# Binding a Leptospiraceae dioxygenase

How does a small protein grip a surface where hydrophobic side chains and exposed backbone lie among charged groups? It has to cover the former without stranding the latter away from water. That is the problem for this 87-residue minibinder, whose target is a Leptospiraceae dioxygenase, or possibly one domain of it.

Target sequence: MIIVEGIDYIVIPTGDLDSTVKFYSELFDFETIEERSGEFAIMGLDNVNIKLLQLSGTKGALNDTKSPVISFVLDVDDFTEAIGELESKSIQIVKGPESRDGGEFLHFLDPSGNIIEINYKES

Starting binder: GYELLKRIPKESFLAAYEEFKALFKEYKLESKGIFAYGIDVDEDGNPYYYTRYAAVDEDGEFLVAALLNYPDGRAFAELYRADELPQ

Predicted complex (target, then binder):
């Protein structure tokens, strides 16, 4: 048995670090905690951290899976405002919305082609 | 195959999603979930994303509902009648 004290950060593979930092900052209000140019950025929001890891010499979409790399839960009753925000930033919704657990989920792409899920549940 | 019942163009995905929900209410549909999603190319060569939902009406008839969106903001809500419930 290995005892875990918590999650340090979730690693997200990234093609263009600068544009991806801007993406998570503007969409979710993540703040940069630590950054090493051309290599990575660690960003935080409340009690969750992500590490945007730039893959050497690669730009653009890197994800060849159909699974989301992360799911963010929203404190909302519907996706009206979230869909409007995604559209205002020209963010591509790629699956859903679909009913789940009394709420909904949907998937969209980050700048590197990673699938990001957002969801809300019954209150 | 599928028989087209409705294809409703909208100028935003949000508007298409609202229409999609209205179609479910109008036809009294129960969603059986997403059975297909991805990217395709229309007859003019323009790429778009789609999500296709299996659905059943109150009489037990099988339908396919779809949301389509284009990178330029165009979107569609679609409804088809199907001979069997898609998997």
């Amino acid at each position: 048995m290995i005892i875990v004290e918590g999650i340090d950060y979730i690693v997200i593979p990234t093609g263009d670090l600068d544009s991806t930092v801007k993406f998570y900052s503007e969409l979710f209000d993540f703040e940069t905690i630590e950054e090493r140019s051309g290599e990575f950025a660690i960003m935080g929001l409340d009690n969750v951290n992500i590490k945007l890891l730039q893959l050497s010499g690669t730009k653009g979409a890197l994800n060849d899976t159909k699974s989301p790399v992360i799911s963010f839960v929203l404190d909302v009753d519907d996706f009206t405002e979230a869909i409007g925000e995604l559209e205002s930033k020209s963010i591509q919704i790629v699956k859903g919305p679909e009913s789940r657990d009394g709420g909904e989920f949907l998937h969209f792409l980050d700048p590197s082609g990673n699938i990001i899920e957002i969801n809300y549940k019954e209150s | 195959g599928y028989e087209l019942l409705k294809r409703i163009p909208k100028e935003s995905f949000l508007a298409a999603y609202e229409e999609f929900k209205a179609l479910f209410k109008e036809y009294k549909l129960e969603s059986k979930g997403i059975f297909a999603y991805g990217i395709d190319v229309d007859e003019d060569g323009n790429p778009y994303y789609y999500t296709r939902y299996a659905a059943v009406d109150e009489d037990g008839e099988f339908l396919v509902a779809a949301l389509l969106n284009y990178p330029d903001g165009r979107a569609f809500a679609e409804l088809y009648r199907a001979d069997e419930l898609p998997q």

Every structure and binding effect here is inferred by computation, and none is observed in an experiment. Each variant makes substitutions in the working design, initially the starting binder, and is compared with it.

## Around the target's Gln92 and helix

Would Pro71Asp make a stronger or a weaker candidate?

Result: Neither; predicted binding is about the same. In this binder loop, proline only grazes the target's Gln92, whereas aspartate hydrogen-bonds to it. The binder's Asn69 loses its own bond to Gln92, so one may simply replace the other. The working design stays.

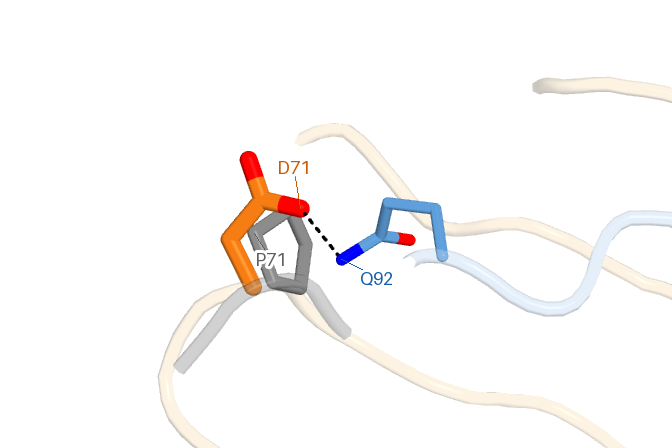
Pro71Asp beside Gln92, with the old side chain gray, the new one orange and target residues blue. Here and below, any dashes link polar atoms that lie close in one sampled model; a bond that most other predictions lack is treated as absent in the text.

Tighter or looser binding after Leu14Pro and Tyr70Phe?

Result: Much looser, by prediction, with no reliable pose. The binder's Leu14 normally rests against the target's Thr80 and Ile83, and its backbone hydrogen-bonds to Glu87. Proline lacks an amide hydrogen and could disrupt that arrangement, though Tyr70Phe also removes a hydroxyl near the target's Gln92.

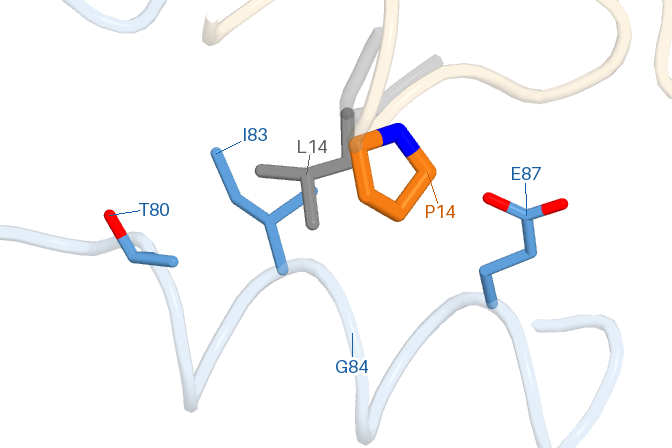
Leu14Pro with the target's Thr80, Ile83, Gly84 and Glu87.

Is Leu14Ser a good or a bad idea?

Result: Bad; modelled binding drops. Serine hydrogen-bonds to the target's Glu87 but gives up the packing against Thr80 and Ile83. A polar bond apparently cannot replace that nonpolar cover.

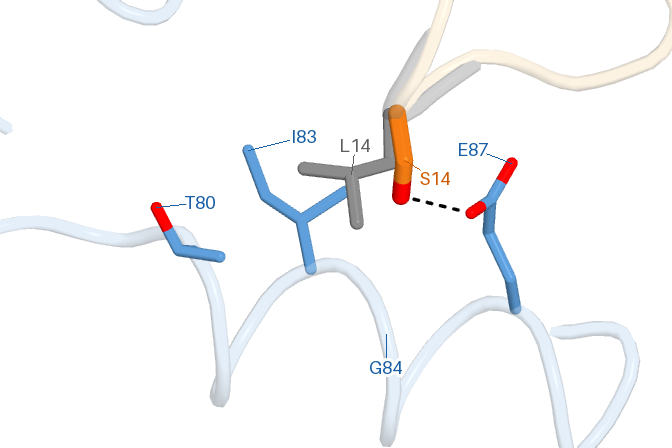
Leu14Ser with the target's Thr80, Ile83, Gly84 and Glu87.

## The binder's sheet and neighboring positions

Say we introduce Ala36Asp and Ile39Glu. Gain, loss or no real change?

Result: A large predicted gain, and this becomes the working design. Neither position, both in the binder's third strand, steadily touches the target before or after, and Asn69 loses its bond to the target's Gln92. The contacts explain neither the gain nor which acidic residue matters.

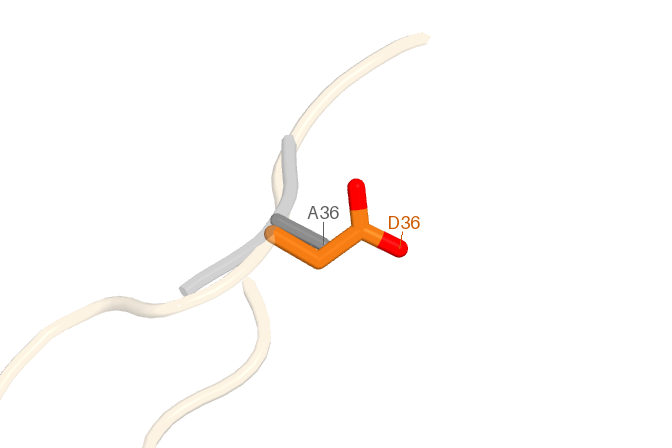
Ala36Asp, with no target residue close enough to draw.

Could Leu14Ile with Tyr49His cost the binder some grip?

Result: Yes, the predicted grip loosens. Isoleucine keeps leucine's contacts with the target's helix, histidine still lies against the target's Gln92 and Val94, and Asn69 regains its bond to Gln92. Poorer shape matching is possible, but the contacts show no clear cause.

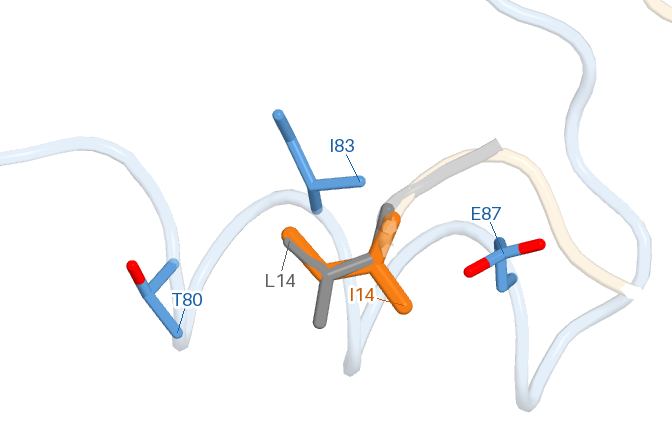
Leu14Ile with the target's Thr80, Ile83 and Glu87.

Would Asn69Asp with Pro71Ser be a stronger or a weaker candidate?

Result: Far weaker, the model suggests, and its placement is uncertain. The binder's Asn69 hydrogen-bonds to the backbone of the target's Ile93. Aspartate cannot donate a hydrogen as asparagine does, which may matter, although replacing Pro71 could also loosen the loop near the target's Gln92.

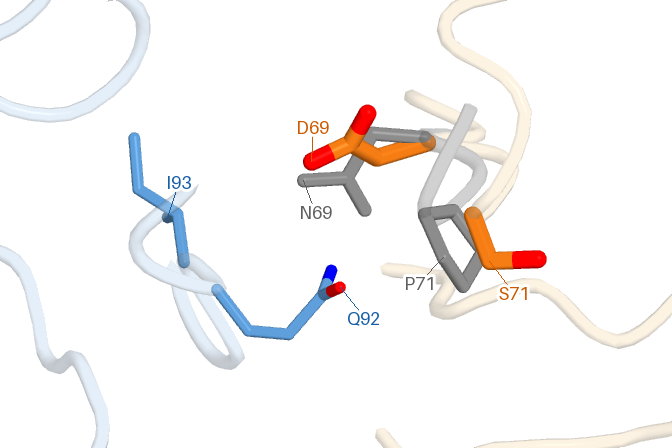
Asn69Asp and Pro71Ser laid onto the earlier design's pose, with the target's Gln92 and Ile93.

Tighter or looser after Ile34Pro and Tyr37Trp?

Result: Much looser in prediction, without a dependable pose. The binder's Ile34 touches the target's Lys95 and Glu98 and makes a backbone bond to Glu98, while Tyr37 leans on Lys95. Proline might distort this loop, or tryptophan might crowd the lysine.

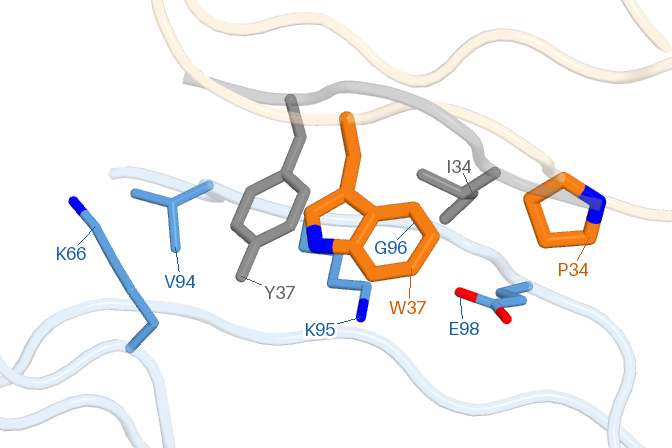
Tyr37Trp and Ile34Pro with the target's Lys66, Val94, Lys95, Gly96 and Glu98.

What about Ser12Asp with Leu67Glu: good idea or bad?

Result: Bad; expected binding falls sharply and no convincing pose emerges. Ser12 sits just within reach of the target's Glu87, and Leu67 brushes its Gly96 and Pro97. Aspartate could repel Glu87, while glutamate could be stranded beside a nonpolar surface.

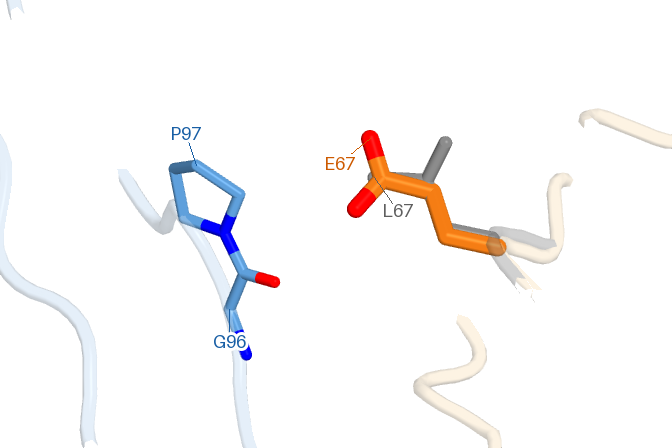
Leu67Glu laid onto the earlier design's pose, with the target's Gly96 and Pro97.

Suppose we combine Ile34Leu and Tyr49His. Gain, loss or no change?

Result: A large computed loss. Leucine preserves the contacts with the target's Lys95 and Glu98, and both His49 and Asn69 gain hydrogen bonds to its Gln92. Extra bonds evidently do not guarantee improvement. Both weaker variants containing His49 carry another substitution, so histidine is only a suspect.

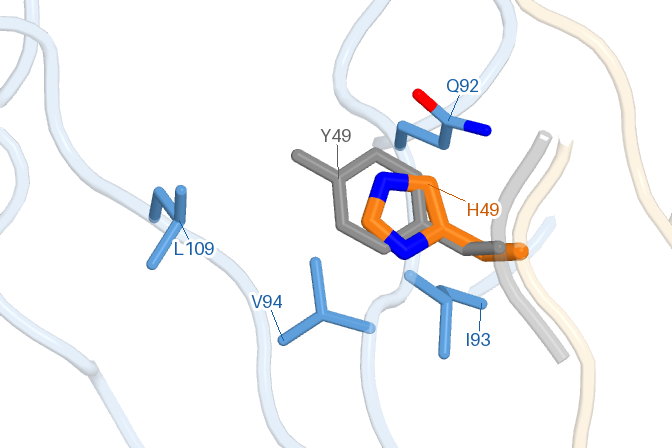
Tyr49His with the target's Gln92, Ile93, Val94 and Leu109.

Could Tyr50Trp weaken the binder's hold?

Result: Yes, the modelled hold weakens. Tyrosine, in the binder's fourth strand, just reaches the target's Val94, whereas tryptophan makes no lasting contact. The larger ring may disturb the binder's own packing.

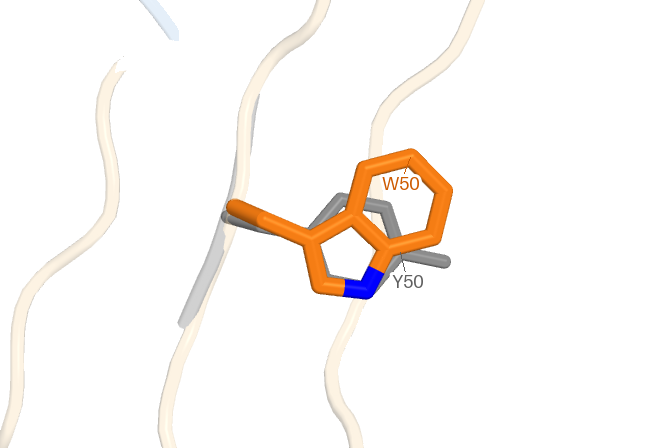
Tyr50Trp, with no target residue close enough to draw.

## Around the target's Pro97 and helix

Would Tyr53Arg with Phe62Val be stronger or weaker?

Result: Stronger, by prediction, and both enter the working design. Arginine keeps tyrosine's hydrogen bond to the backbone of the target's Pro97 and adds a salt bridge to Glu98. The binder's Tyr17 gains contacts with the target's Phe79 and Glu104, while Phe13 loses packing against Glu87. Charge pairing is a plausible explanation, but Val62, though away from the target, may contribute.

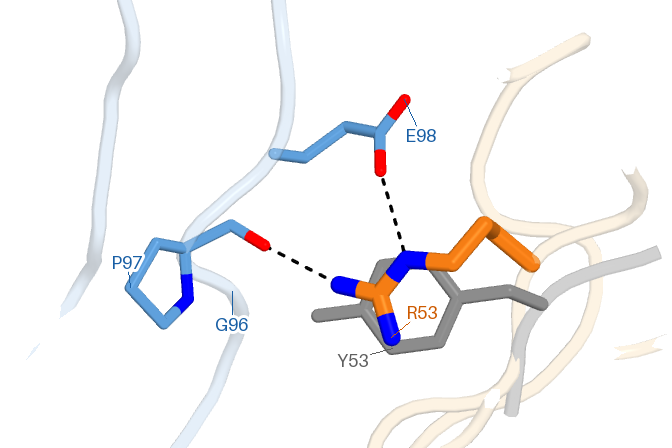
Tyr53Arg with the target's Gly96, Pro97 and Glu98.

Tighter or looser after Leu14Phe?

Result: Much looser, the computation says. Phenylalanine keeps the backbone bond to the target's Glu87 and the contact with Thr80, but loses Ile83. Serine loses Ile83 too, suggesting that this spot needs the right shape as well as a nonpolar side chain.

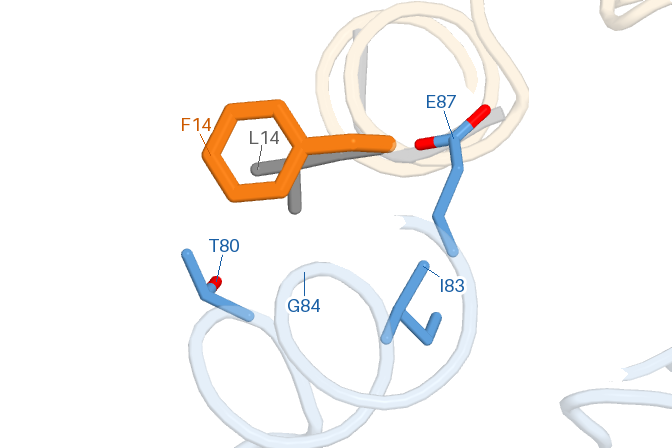
Leu14Phe with the target's Thr80, Ile83, Gly84 and Glu87.

Is pairing Arg53Trp with Leu67Phe a good idea?

Result: No; predicted affinity drops steeply, and the pose is unreliable. Tryptophan cannot reproduce arginine's salt bridge to the target's Glu98, and two bulky rings may crowd its Gly96 and Pro97. Their separate effects are unknown.

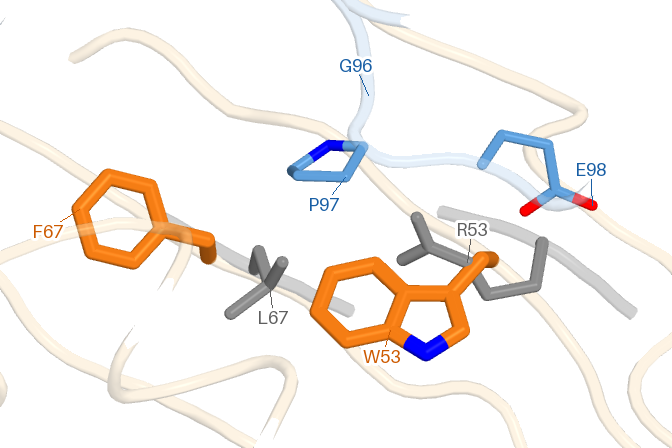
Arg53Trp and Leu67Phe laid onto the earlier design's pose, with the target's Gly96, Pro97 and Glu98.

Say we make Phe13Ile and Phe24Leu in the binder's helix. Gain or loss?

Result: A large predicted loss. Phe13 spans the target's Ile83, Ile93 and Pro97; of these, isoleucine reaches only Ile93. The binder also loses the Leu14 bond to Glu87 and the Tyr17 contacts with Phe79. Leu24 merely skims the target's Glu98, so the missing ring at position 13 is the likelier, though unproven, cause.

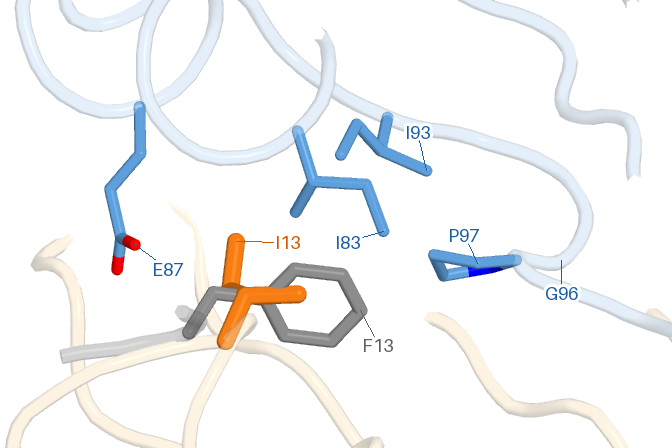
Phe13Ile with the target's Ile83, Glu87, Ile93, Gly96 and Pro97.

## Along the target's Val94 to Glu98 and nearby charges

Could Tyr37Asn cost some grip?

Result: Yes, the expected grip loosens. Asparagine still touches the target's Lys95 and adds a hydrogen bond to Glu98, while Arg53 gains a salt bridge to the target's Glu104. However, the binder's Ser31 loses its bond to Glu98, and Ile34 slips off Lys95 and Glu98. The ring may help hold this region in place.

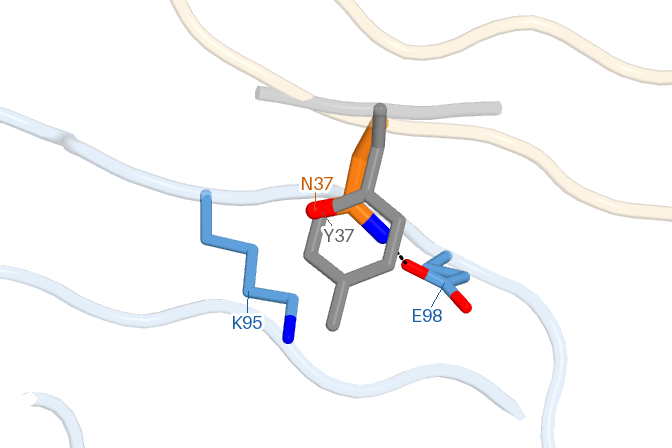
Tyr37Asn with the target's Lys95 and Glu98, the old binder laid onto the new pose.

Would Thr51Ser make a stronger or a weaker candidate?

Result: Stronger, the model indicates, and it joins the working design. Serine retains the hydrogen bond to the backbone of the target's Gly96 but drops threonine's packing there. The binder's Phe13 regains contact with the target's Glu87, and Tyr37 reaches its Lys66. Removing a methyl group may let the surfaces settle together.

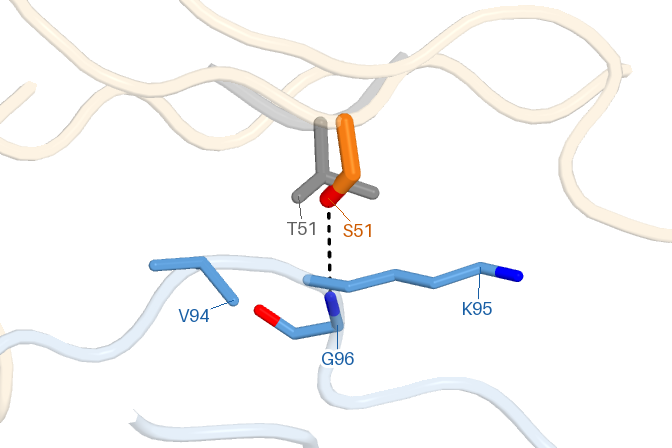
Thr51Ser with the target's Val94, Lys95 and Gly96.

Tighter or looser after Glu30Arg and Tyr49Val?

Result: Far looser, as predicted. Tyr49 covers the target's Gln92 and Val94, whereas valine scarcely reaches Val94. The bonds from the binder's Ser51 and Asn69 to the target's backbone also disappear. Losing the ring may unseat this edge, though the charge reversal at position 30, which makes no stable target contact, could matter too.

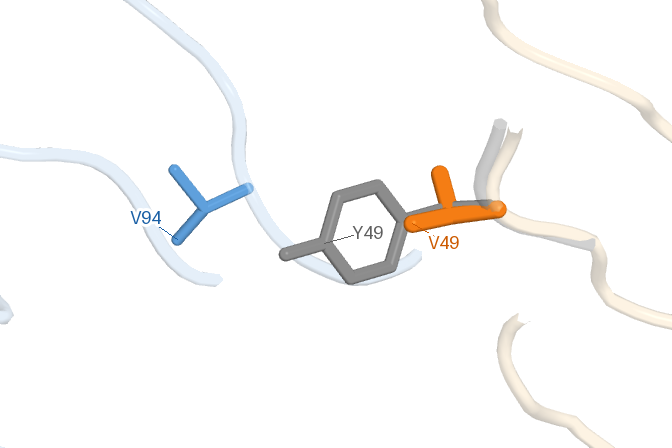
Tyr49Val with the target's Val94, the old binder laid onto the new pose.

Glu18Arg with Tyr37Arg: good idea or bad?

Result: Bad; computed binding falls greatly, leaving no trustworthy pose. Glu18 hydrogen-bonds to the target's Thr80 but lies near its like-charged Asp78, so arginine might seem suitable there. Arg37, however, replaces a ring resting against the target's Lys66 and Lys95 with another positive charge. Repulsion could mask any benefit at position 18.

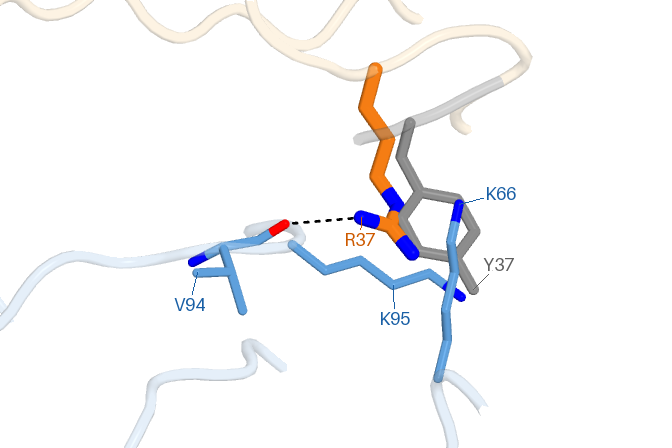
Tyr37Arg with the target's Lys66, Val94 and Lys95.

## What the target wants

The best design carries Ala36Asp, Ile39Glu, Thr51Ser, Tyr53Arg and Phe62Val. It is predicted to bind far better than the starting binder, with a confidently modelled interface.

Final binder: GYELLKRIPKESFLAAYEEFKALFKEYKLESKGIFDYGEDVDEDGNPYYYSRRAAVDEDGEVLVAALLNYPDGRAFAELYRADELPQ

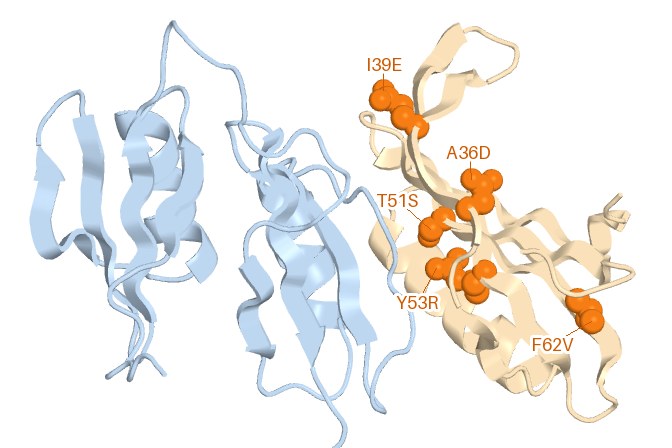
The final complex, with the target pale blue, the binder pale orange and side chains that differ from the start as orange spheres.

On the binder's helix, the predictions favor well-fitted nonpolar cover for the target's Ile83: an aromatic ring at 13 and leucine at 14, both with backbone bonds to Glu87. Tyr17 extends that cover and bonds to the target's Phe79 backbone and Glu104, while Lys21 pairs with its Asp78.

Across the sheet, they favor hydrogen bonds to the target's backbone, from a small Ser51 to Gly96, Asn69 to Ile93 and Arg53 to Pro97, with the arginine also pairing with Glu98. Tyrosines at 37 and 49 and isoleucine at 34 supply the surrounding packing. The acidic pair at 36 and 39 is favored for reasons the contacts leave open.

The predictions argue against serine or phenylalanine at 14, asparagine at 37 and tryptophan at 50. Less certainly, since these come in pairs, they discourage prolines at 14 and 34, charge or extra bulk at 67, and positive charge facing the target's lysines. Extra hydrogen bonds to the target's Gln92 bring no evident reward.